Engineer: The target is a metallo-beta-lactamase domain-containing protein from Anaeromicrobium: MKLKRFVVGSLDTNAYVIYDEDSLKGCIIDPGDNGKVISNFIDQKNILLESIILTHCHYDHIGAVEYLRNKYKSKVYIHELDEDGLISSEINRSKYHNKGIEFKGHIRLKEKDIINVGSINMEVIHTPGHTPGSICLYIKKEKIIFTGDTIFDTDIGRMDLPGGSVRDMAYSLDKLDKRLNNDVTIYPGHDISATMEYVRKHNREFLEYKK

The starting nanobody, numbered sequentially along its chain: QVQLQESGGGLVAAGGSLRLSCAASGNDVSFGVMGWYRQAPGKERELVASIISDGYANYADSVKGRFTISRDNAKNTVYLAMASLKPEDTAVYYCAAINLKRRPGRYITPSSYDYWGQGTQVTVSS

In silico complex, binder last:
Amino acid sequence: MKLKRFVVGSLDTNAYVIYDEDSLKGCIIDPGDNGKVISNFIDQKNILLESIILTHCHYDHIGAVEYLRNKYKSKVYIHELDEDGLISSEINRSKYHNKGIEFKGHIRLKEKDIINVGSINMEVIHTPGHTPGSICLYIKKEKIIFTGDTIFDTDIGRMDLPGGSVRDMAYSLDKLDKRLNNDVTIYPGHDISATMEYVRKHNREFLEYKK
Amino acid sequence: QVQLQESGGGLVAAGGSLRLSCAASGNDVSFGVMGWYRQAPGKERELVASIISDGYANYADSVKGRFTISRDNAKNTVYLAMASLKPEDTAVYYCAAINLKRRPGRYITPSSYDYWGQGTQVTVSS
Repeated sequence: MKLKRFVVGSLDTNAYVIYDEDSLKGCIIDPGDNGKVISNFIDQKNILLESIILTHCHYDHIGAVEYLRNKYKSKVYIHELDEDGLISSEINRSKYHNKGIEFKGHIRLKEKDIINVGSINMEVIHTPGHTPGSICLYIKKEKIIFTGDTIFDTDIGRMDLPGGSVRDMAYSLDKLDKRLNNDVTIYPGHDISATMEYVRKHNREFLEYKK
Repeated sequence: QVQLQESGGGLVAAGGSLRLSCAASGNDVSFGVMGWYRQAPGKERELVASIISDGYANYADSVKGRFTISRDNAKNTVYLAMASLKPEDTAVYYCAAINLKRRPGRYITPSSYDYWGQGTQVTVSS
């Protein structure tokens, strides 16, 4: 498995390209912007971009979805509780940032769904709190998890935007604490990666809010 | 240099109403979040209400249904309409604001706020 991180857009969103070296089948997680830069890498590596997977519906994570889907005919995945954000620039917040992002034609995800990328198996973990349909994508074999805006190295996702919930976040953090060993590395929607060991030592909100 | 100035505090009888205002002076600053905090004697500063630039608001449970936060982006001003006031609402009320370009996606604490006003006293008599 290969992983490539792109820092994209005005909010420095992490877009992650993941591909199986043998089959060249790949996906992208949270293509927030910069579709051309991302597509140049995909074309150079001859990646078969089958899937676009969204951790949640906020505009800074979805801004290049249409560009990439139109070019590669990729399937677009989002949790069912965030799907309305794709058709509503108000719910995804793009309306308030002069972007007006709205599109249709996605596949619904639920807790425990598996997305296959060649030999790579990604488990959907529903982690509401930042948004109602926030998910993490767990690749157990590789000991990595894509956390979107649920957990970061030293804090947790904000919950003061529409659809945010302190109660949901608390249960989601407890779920992750029970599922993830210390040697698992988180890849968040913004900023740097960290091990769960680092998170447990340095992320005060993770320690304080989990049930 | 941005400065926040609160106004509208004072003494009011229980059950009464007040309207606080907070105006920002200084050009070329946009705020992603504006809010009201309060601090009673011997207590820690606590969130009362916050409002993002599109008008979506959050309230402490203790004030829901009684207080209304609003903002005027053109004037860089935030308001707190307080109704059905109780003696336990007695505190110094602080206006606060976060620069629009603060770290995206991250949890907001009092240390997240870039600017604080000097505070205005609200006293509710029994």

Analyst: Every structure and effect here comes from computational prediction rather than measurement.

Engineer: What does Tyr56Lys in the binder do to the predicted strength of the complex?

Analyst: Weakens it. Tyr56, in CDR2, lies against the target's Asp160, Leu161 and Pro162. With lysine, no reliable pose emerges, suggesting that this loop prefers a broad ring to a flexible, charged chain.

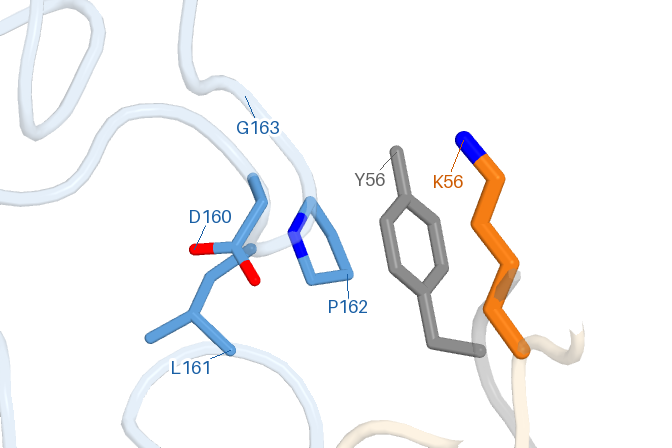
Tyr56Lys beside the target's Asp160, Leu161 and Pro162, with the old side chain gray, the new one orange and target residues blue. Here and below, any dashes link polar atoms that lie close in one sampled model; a bond that most other predictions lack is treated as absent in the text.

Engineer: Hypothetically, would Val33Tyr make binding worse or better?

Analyst: Worse, by prediction. Val33, in CDR1, only grazes the target's Arg158 and Asp160. The tyrosine design has no dependable pose, perhaps because the ring lacks room.

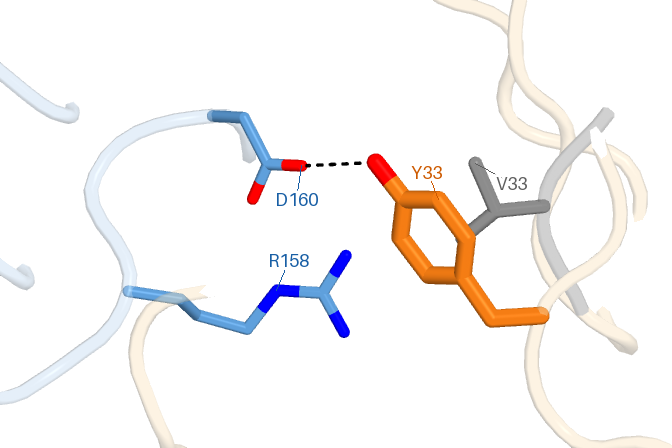
Val33Tyr with the target's Arg158 and Asp160.

Engineer: What is the expected binding consequence of Tyr107Thr?

Analyst: None. Tyr107, in CDR3, makes a backbone-to-backbone hydrogen bond with the target's Ile156, rests against Ile156, Met159, Glu205 and Tyr209, and hydrogen bonds to Tyr209. Threonine keeps the backbone bond and the Ile156 and Glu205 packing, which apparently suffices.

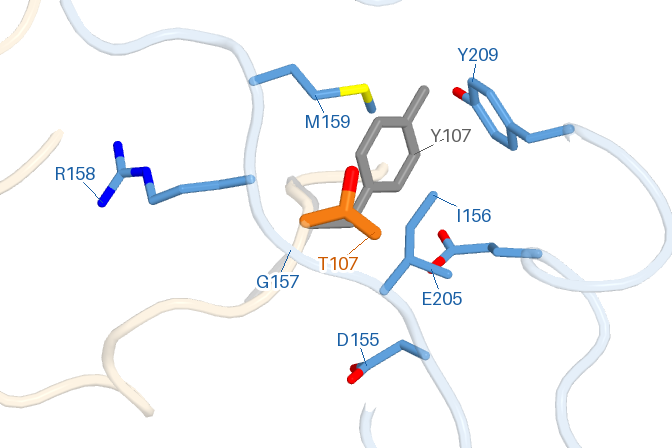
Tyr107Thr among the target's Ile156, Met159, Glu205 and Tyr209.

Engineer: Is Asp54Val + Tyr107Leu enhancing, neutral or detrimental for predicted affinity?

Analyst: Detrimental. Asp54, in CDR2, forms a salt bridge with the target's Arg93 and leans on Tyr96. Valine cannot form that bridge, and leucine at 107 has no polar group. The pose becomes uncertain, and neither mutation can be blamed separately.

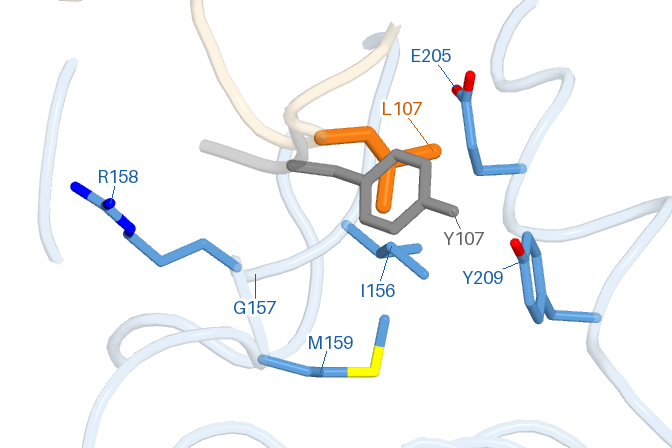
Tyr107Leu laid onto the earlier pose, near the target's Ile156, Met159, Glu205 and Tyr209.

Engineer: Briefly: Tyr107His and modelled binding?

Analyst: Improves it greatly, so this design becomes the baseline. Histidine keeps tyrosine's backbone bond and packing, but hydrogen bonds to the target's Glu205 instead of Tyr209. The binder's Arg106 also gains a hydrogen bond to the target's Thr154. A compact ring that can donate to the acid seems to suit this site.

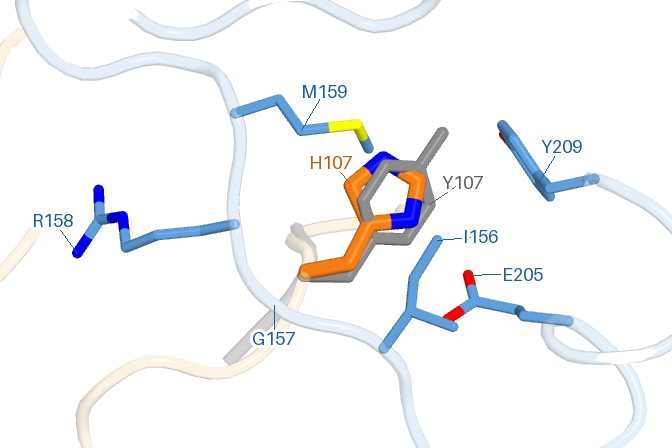
Tyr107His with the target's Ile156, Met159, Glu205 and Tyr209.

Engineer: After Val33Thr, is the binder expected to bind worse than the baseline?

Analyst: No, better, and the mutation stays. Valine merely brushes the target's Arg158, whereas threonine hydrogen bonds to it. It plausibly helps by adding a hydroxyl without tyrosine's bulk.

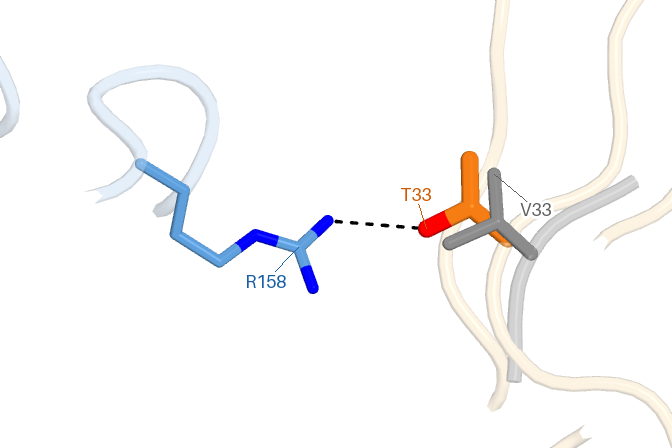
Val33Thr beside the target's Arg158.

Engineer: What does Ser53Trp + Arg106Gly do to the computed strength of the complex?

Analyst: Weakens it severely. Arg106, in CDR3, packs against the target's Phe152 and Asp155 and forms salt bridges with Asp153, Asp155 and Asp191. Glycine leaves only faint contacts. In CDR2, Ser53 skims the target's His97, and tryptophan only skims that and Tyr96. The missing arginine is the likelier cause, though it is not isolated.

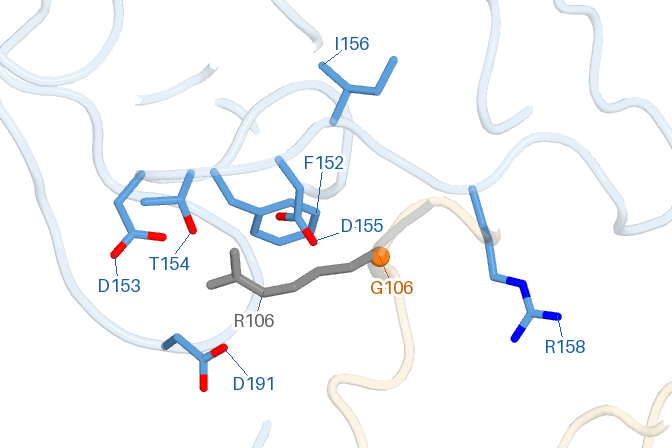
Arg106Gly with the target's Phe152, Asp153, Asp155 and Arg158, and Asp191.

Engineer: Would Arg106Met make predicted binding worse or better?

Analyst: Neither, so the baseline keeps arginine. Methionine gives up the salt bridges but packs against the target's Phe152, Asp155 and Asp191. Filling this space may matter more than charge, even among acids.

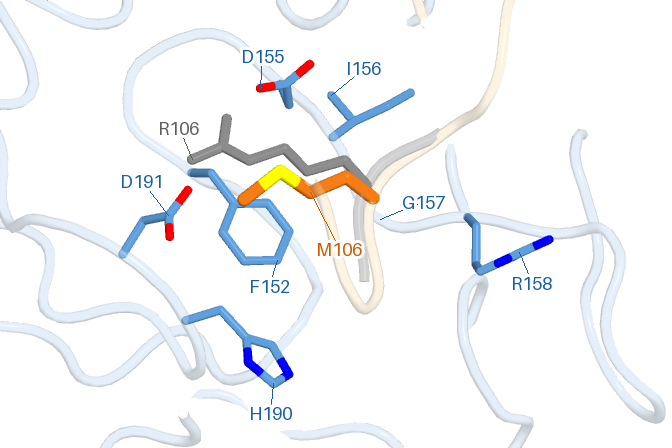
Arg106Met with the target's Phe152, Asp155 and Asp191.

Engineer: A verdict on the modelled effect of Ile52Val + Asn58Lys on binding?

Analyst: Decline. Both sit in CDR2. Valine, like isoleucine, contacts the target's Leu161. Lysine still touches the target's Asp160 but loses asparagine's hydrogen bond to its backbone and gains no salt bridge. That lost bond may be the cost, though the shorter valine could contribute.

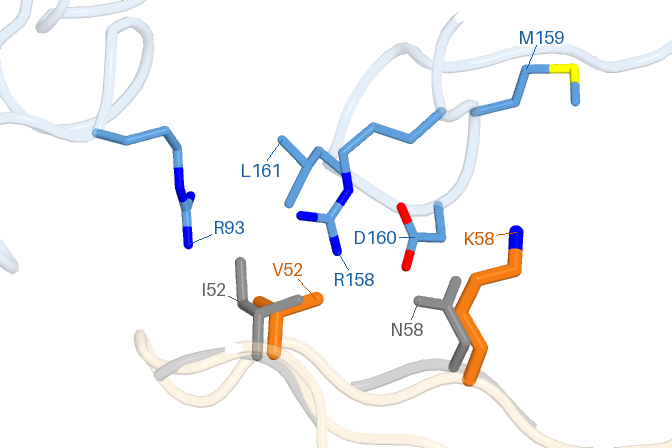
Ile52Val + Asn58Lys near the target's Asp160 and Leu161.

Engineer: How would you classify Thr33Trp + Ile52Lys for predicted affinity?

Analyst: Strongly detrimental, with no trustworthy pose. Tryptophan replaces the hydroxyl that bonds to the target's Arg158 with a bulky ring, while lysine puts a charge where isoleucine meets the target's hydrophobic Leu161. Either could be responsible.

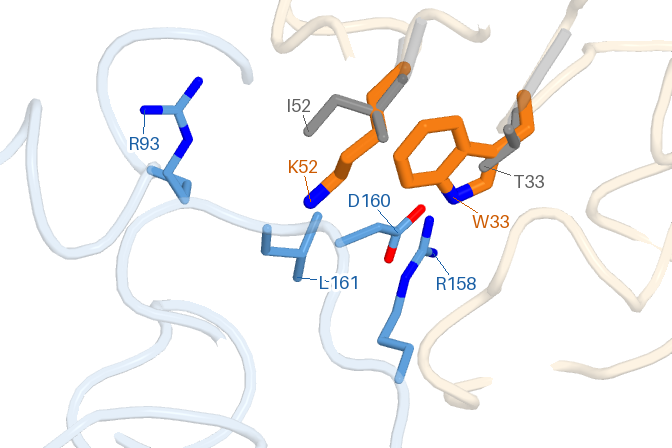
Thr33Trp + Ile52Lys laid onto the earlier pose, near the target's Arg158 and Leu161.

Engineer: In short: Asp54Ser and expected binding?

Analyst: Impairs it. Serine still rests on the target's Tyr96, but the salt bridge to Arg93 becomes an ordinary hydrogen bond. Negative charge appears to matter here, which also fits the decline of the design containing Asp54Val.

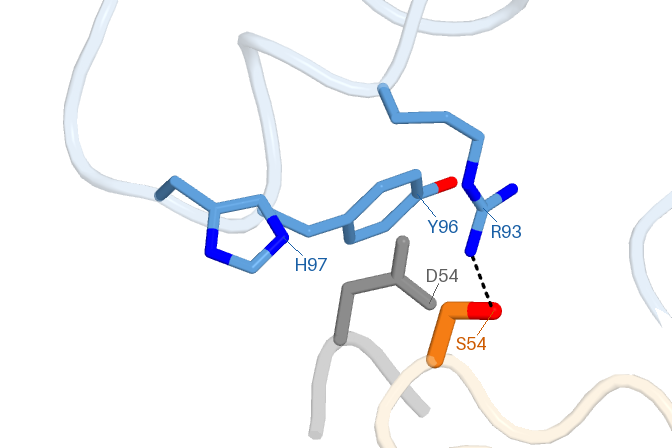
Asp54Ser with the target's Arg93, Tyr96 and His97.

Engineer: Is Leu100Phe + Gly105Val predicted to bind worse than the baseline?

Analyst: No, better, and both CDR3 mutations carry forward. Valine keeps glycine's backbone bond with the target's Arg158 and adds packing on His190. Position 100 has no stable contact before or after. The binder's Pro104 leaves the target's Leu11 and His190, while its Arg103 picks up Leu11 and His97, and its Tyr56 picks up Asp160. The loop may sit more snugly, but the credit cannot be divided.

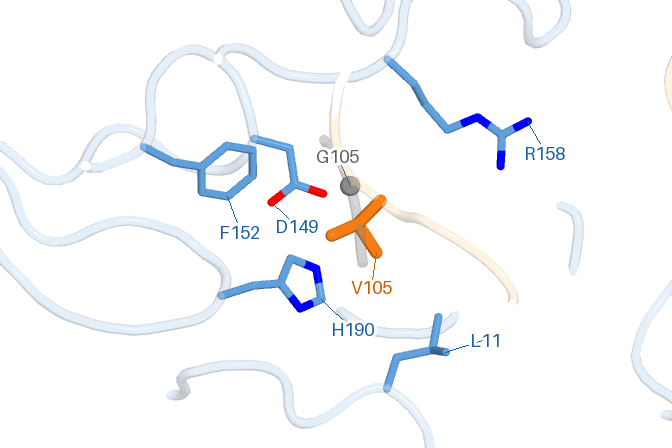
Gly105Val with the target's Leu11, Arg158 and His190.

Engineer: What does Arg102Ser + Ser111Arg do to the modelled strength of the complex?

Analyst: Weakens it. In CDR3, position 102 has no lasting contact either way. Unlike serine, Arg111 reaches the target, forming a salt bridge with Glu205 but approaching the like-charged Arg204. The binder's His107 loses its bond to Glu205, and its Arg103 trades the target's Leu11 and His97 for Asp155 and Arg158. This rearrangement may be the cost, and either mutation could drive it.

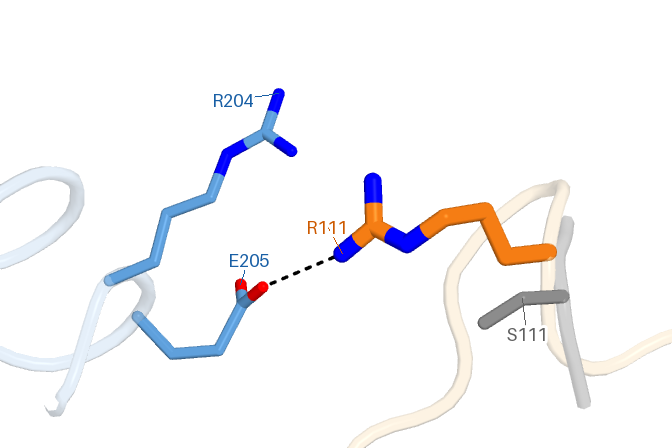
Ser111Arg beside the target's Arg204 and Glu205.

Engineer: Hypothetically, would Ile52Val + Arg106Gly bind worse or better?

Analyst: Far worse, by prediction. Val52 contacts the target's Asp160 instead of Leu161, glycine forfeits arginine's salt bridges and packing, and the binder's His107 stops packing on the target's Glu205. Both designs with Gly106 fall sharply, which points to the emptied site, although each has another mutation.

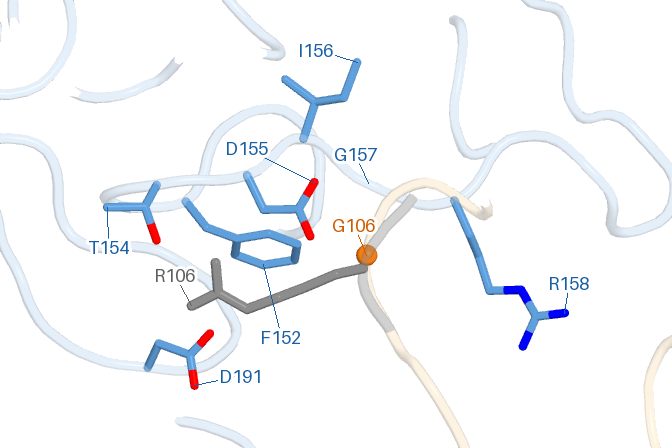
Arg106Gly with the target's Phe152, Asp155 and Asp191.

Engineer: What is the predicted binding consequence of Asn99Leu + Ser111Arg?

Analyst: Improvement, and both are kept. Neither CDR3 position touches the target consistently before or after, though the binder's Phe100 now packs on the target's His97. The contacts do not really explain the gain. Since Arg111 also appears in a design that declines, its own effect is unresolved.

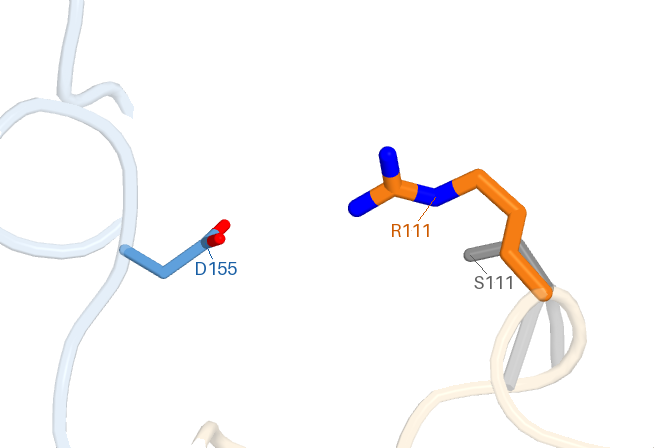
Ser111Arg with the target's Asp155.

Engineer: Which design is best overall?

Analyst: That one, with Val33Thr + Asn99Leu + Leu100Phe + Gly105Val + Tyr107His + Ser111Arg. It has a confidently modelled interface and is predicted to bind far better than the start: QVQLQESGGGLVAAGGSLRLSCAASGNDVSFGTMGWYRQAPGKERELVASIISDGYANYADSVKGRFTISRDNAKNTVYLAMASLKPEDTAVYYCAAILFKRRPVRHITPRSYDYWGQGTQVTVSS

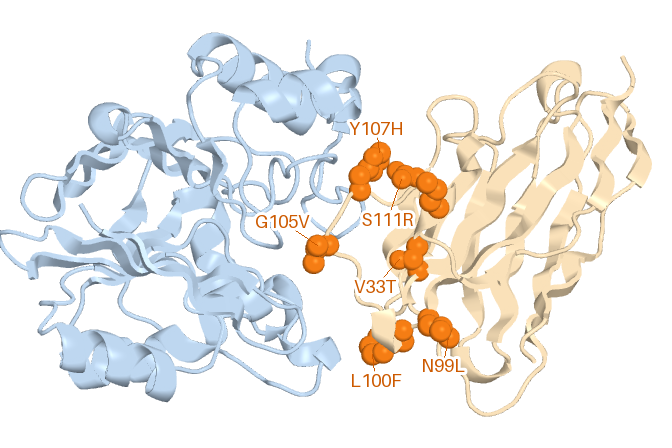
The final complex, with the target pale blue, the binder pale orange and side chains that differ from the start as orange spheres.

Engineer: What does this target want from a binder?

Analyst: The predictions favor backbone bonds from binder positions 105 and 107 to the target's Arg158 and Ile156. They favor histidine at 107, facing the target's Glu205, and a long side chain at 106, arginine or methionine, against its Phe152 and Asp155. Elsewhere they favor small, polar threonine at 33 for the target's Arg158, an acid at 54 for its Arg93, and a ring at 56 against its Asp160 to Pro162 stretch. Ile52, Asn58, Leu99, Phe100, Val105 and Arg111 are worth retaining in the binder, though their individual contributions are unknown.

The predictions disfavor bulky rings at 33, loss of the charge at 54 and lysine at 56. From paired mutations only, they also argue against glycine at 106 and lysine at 52 or 58.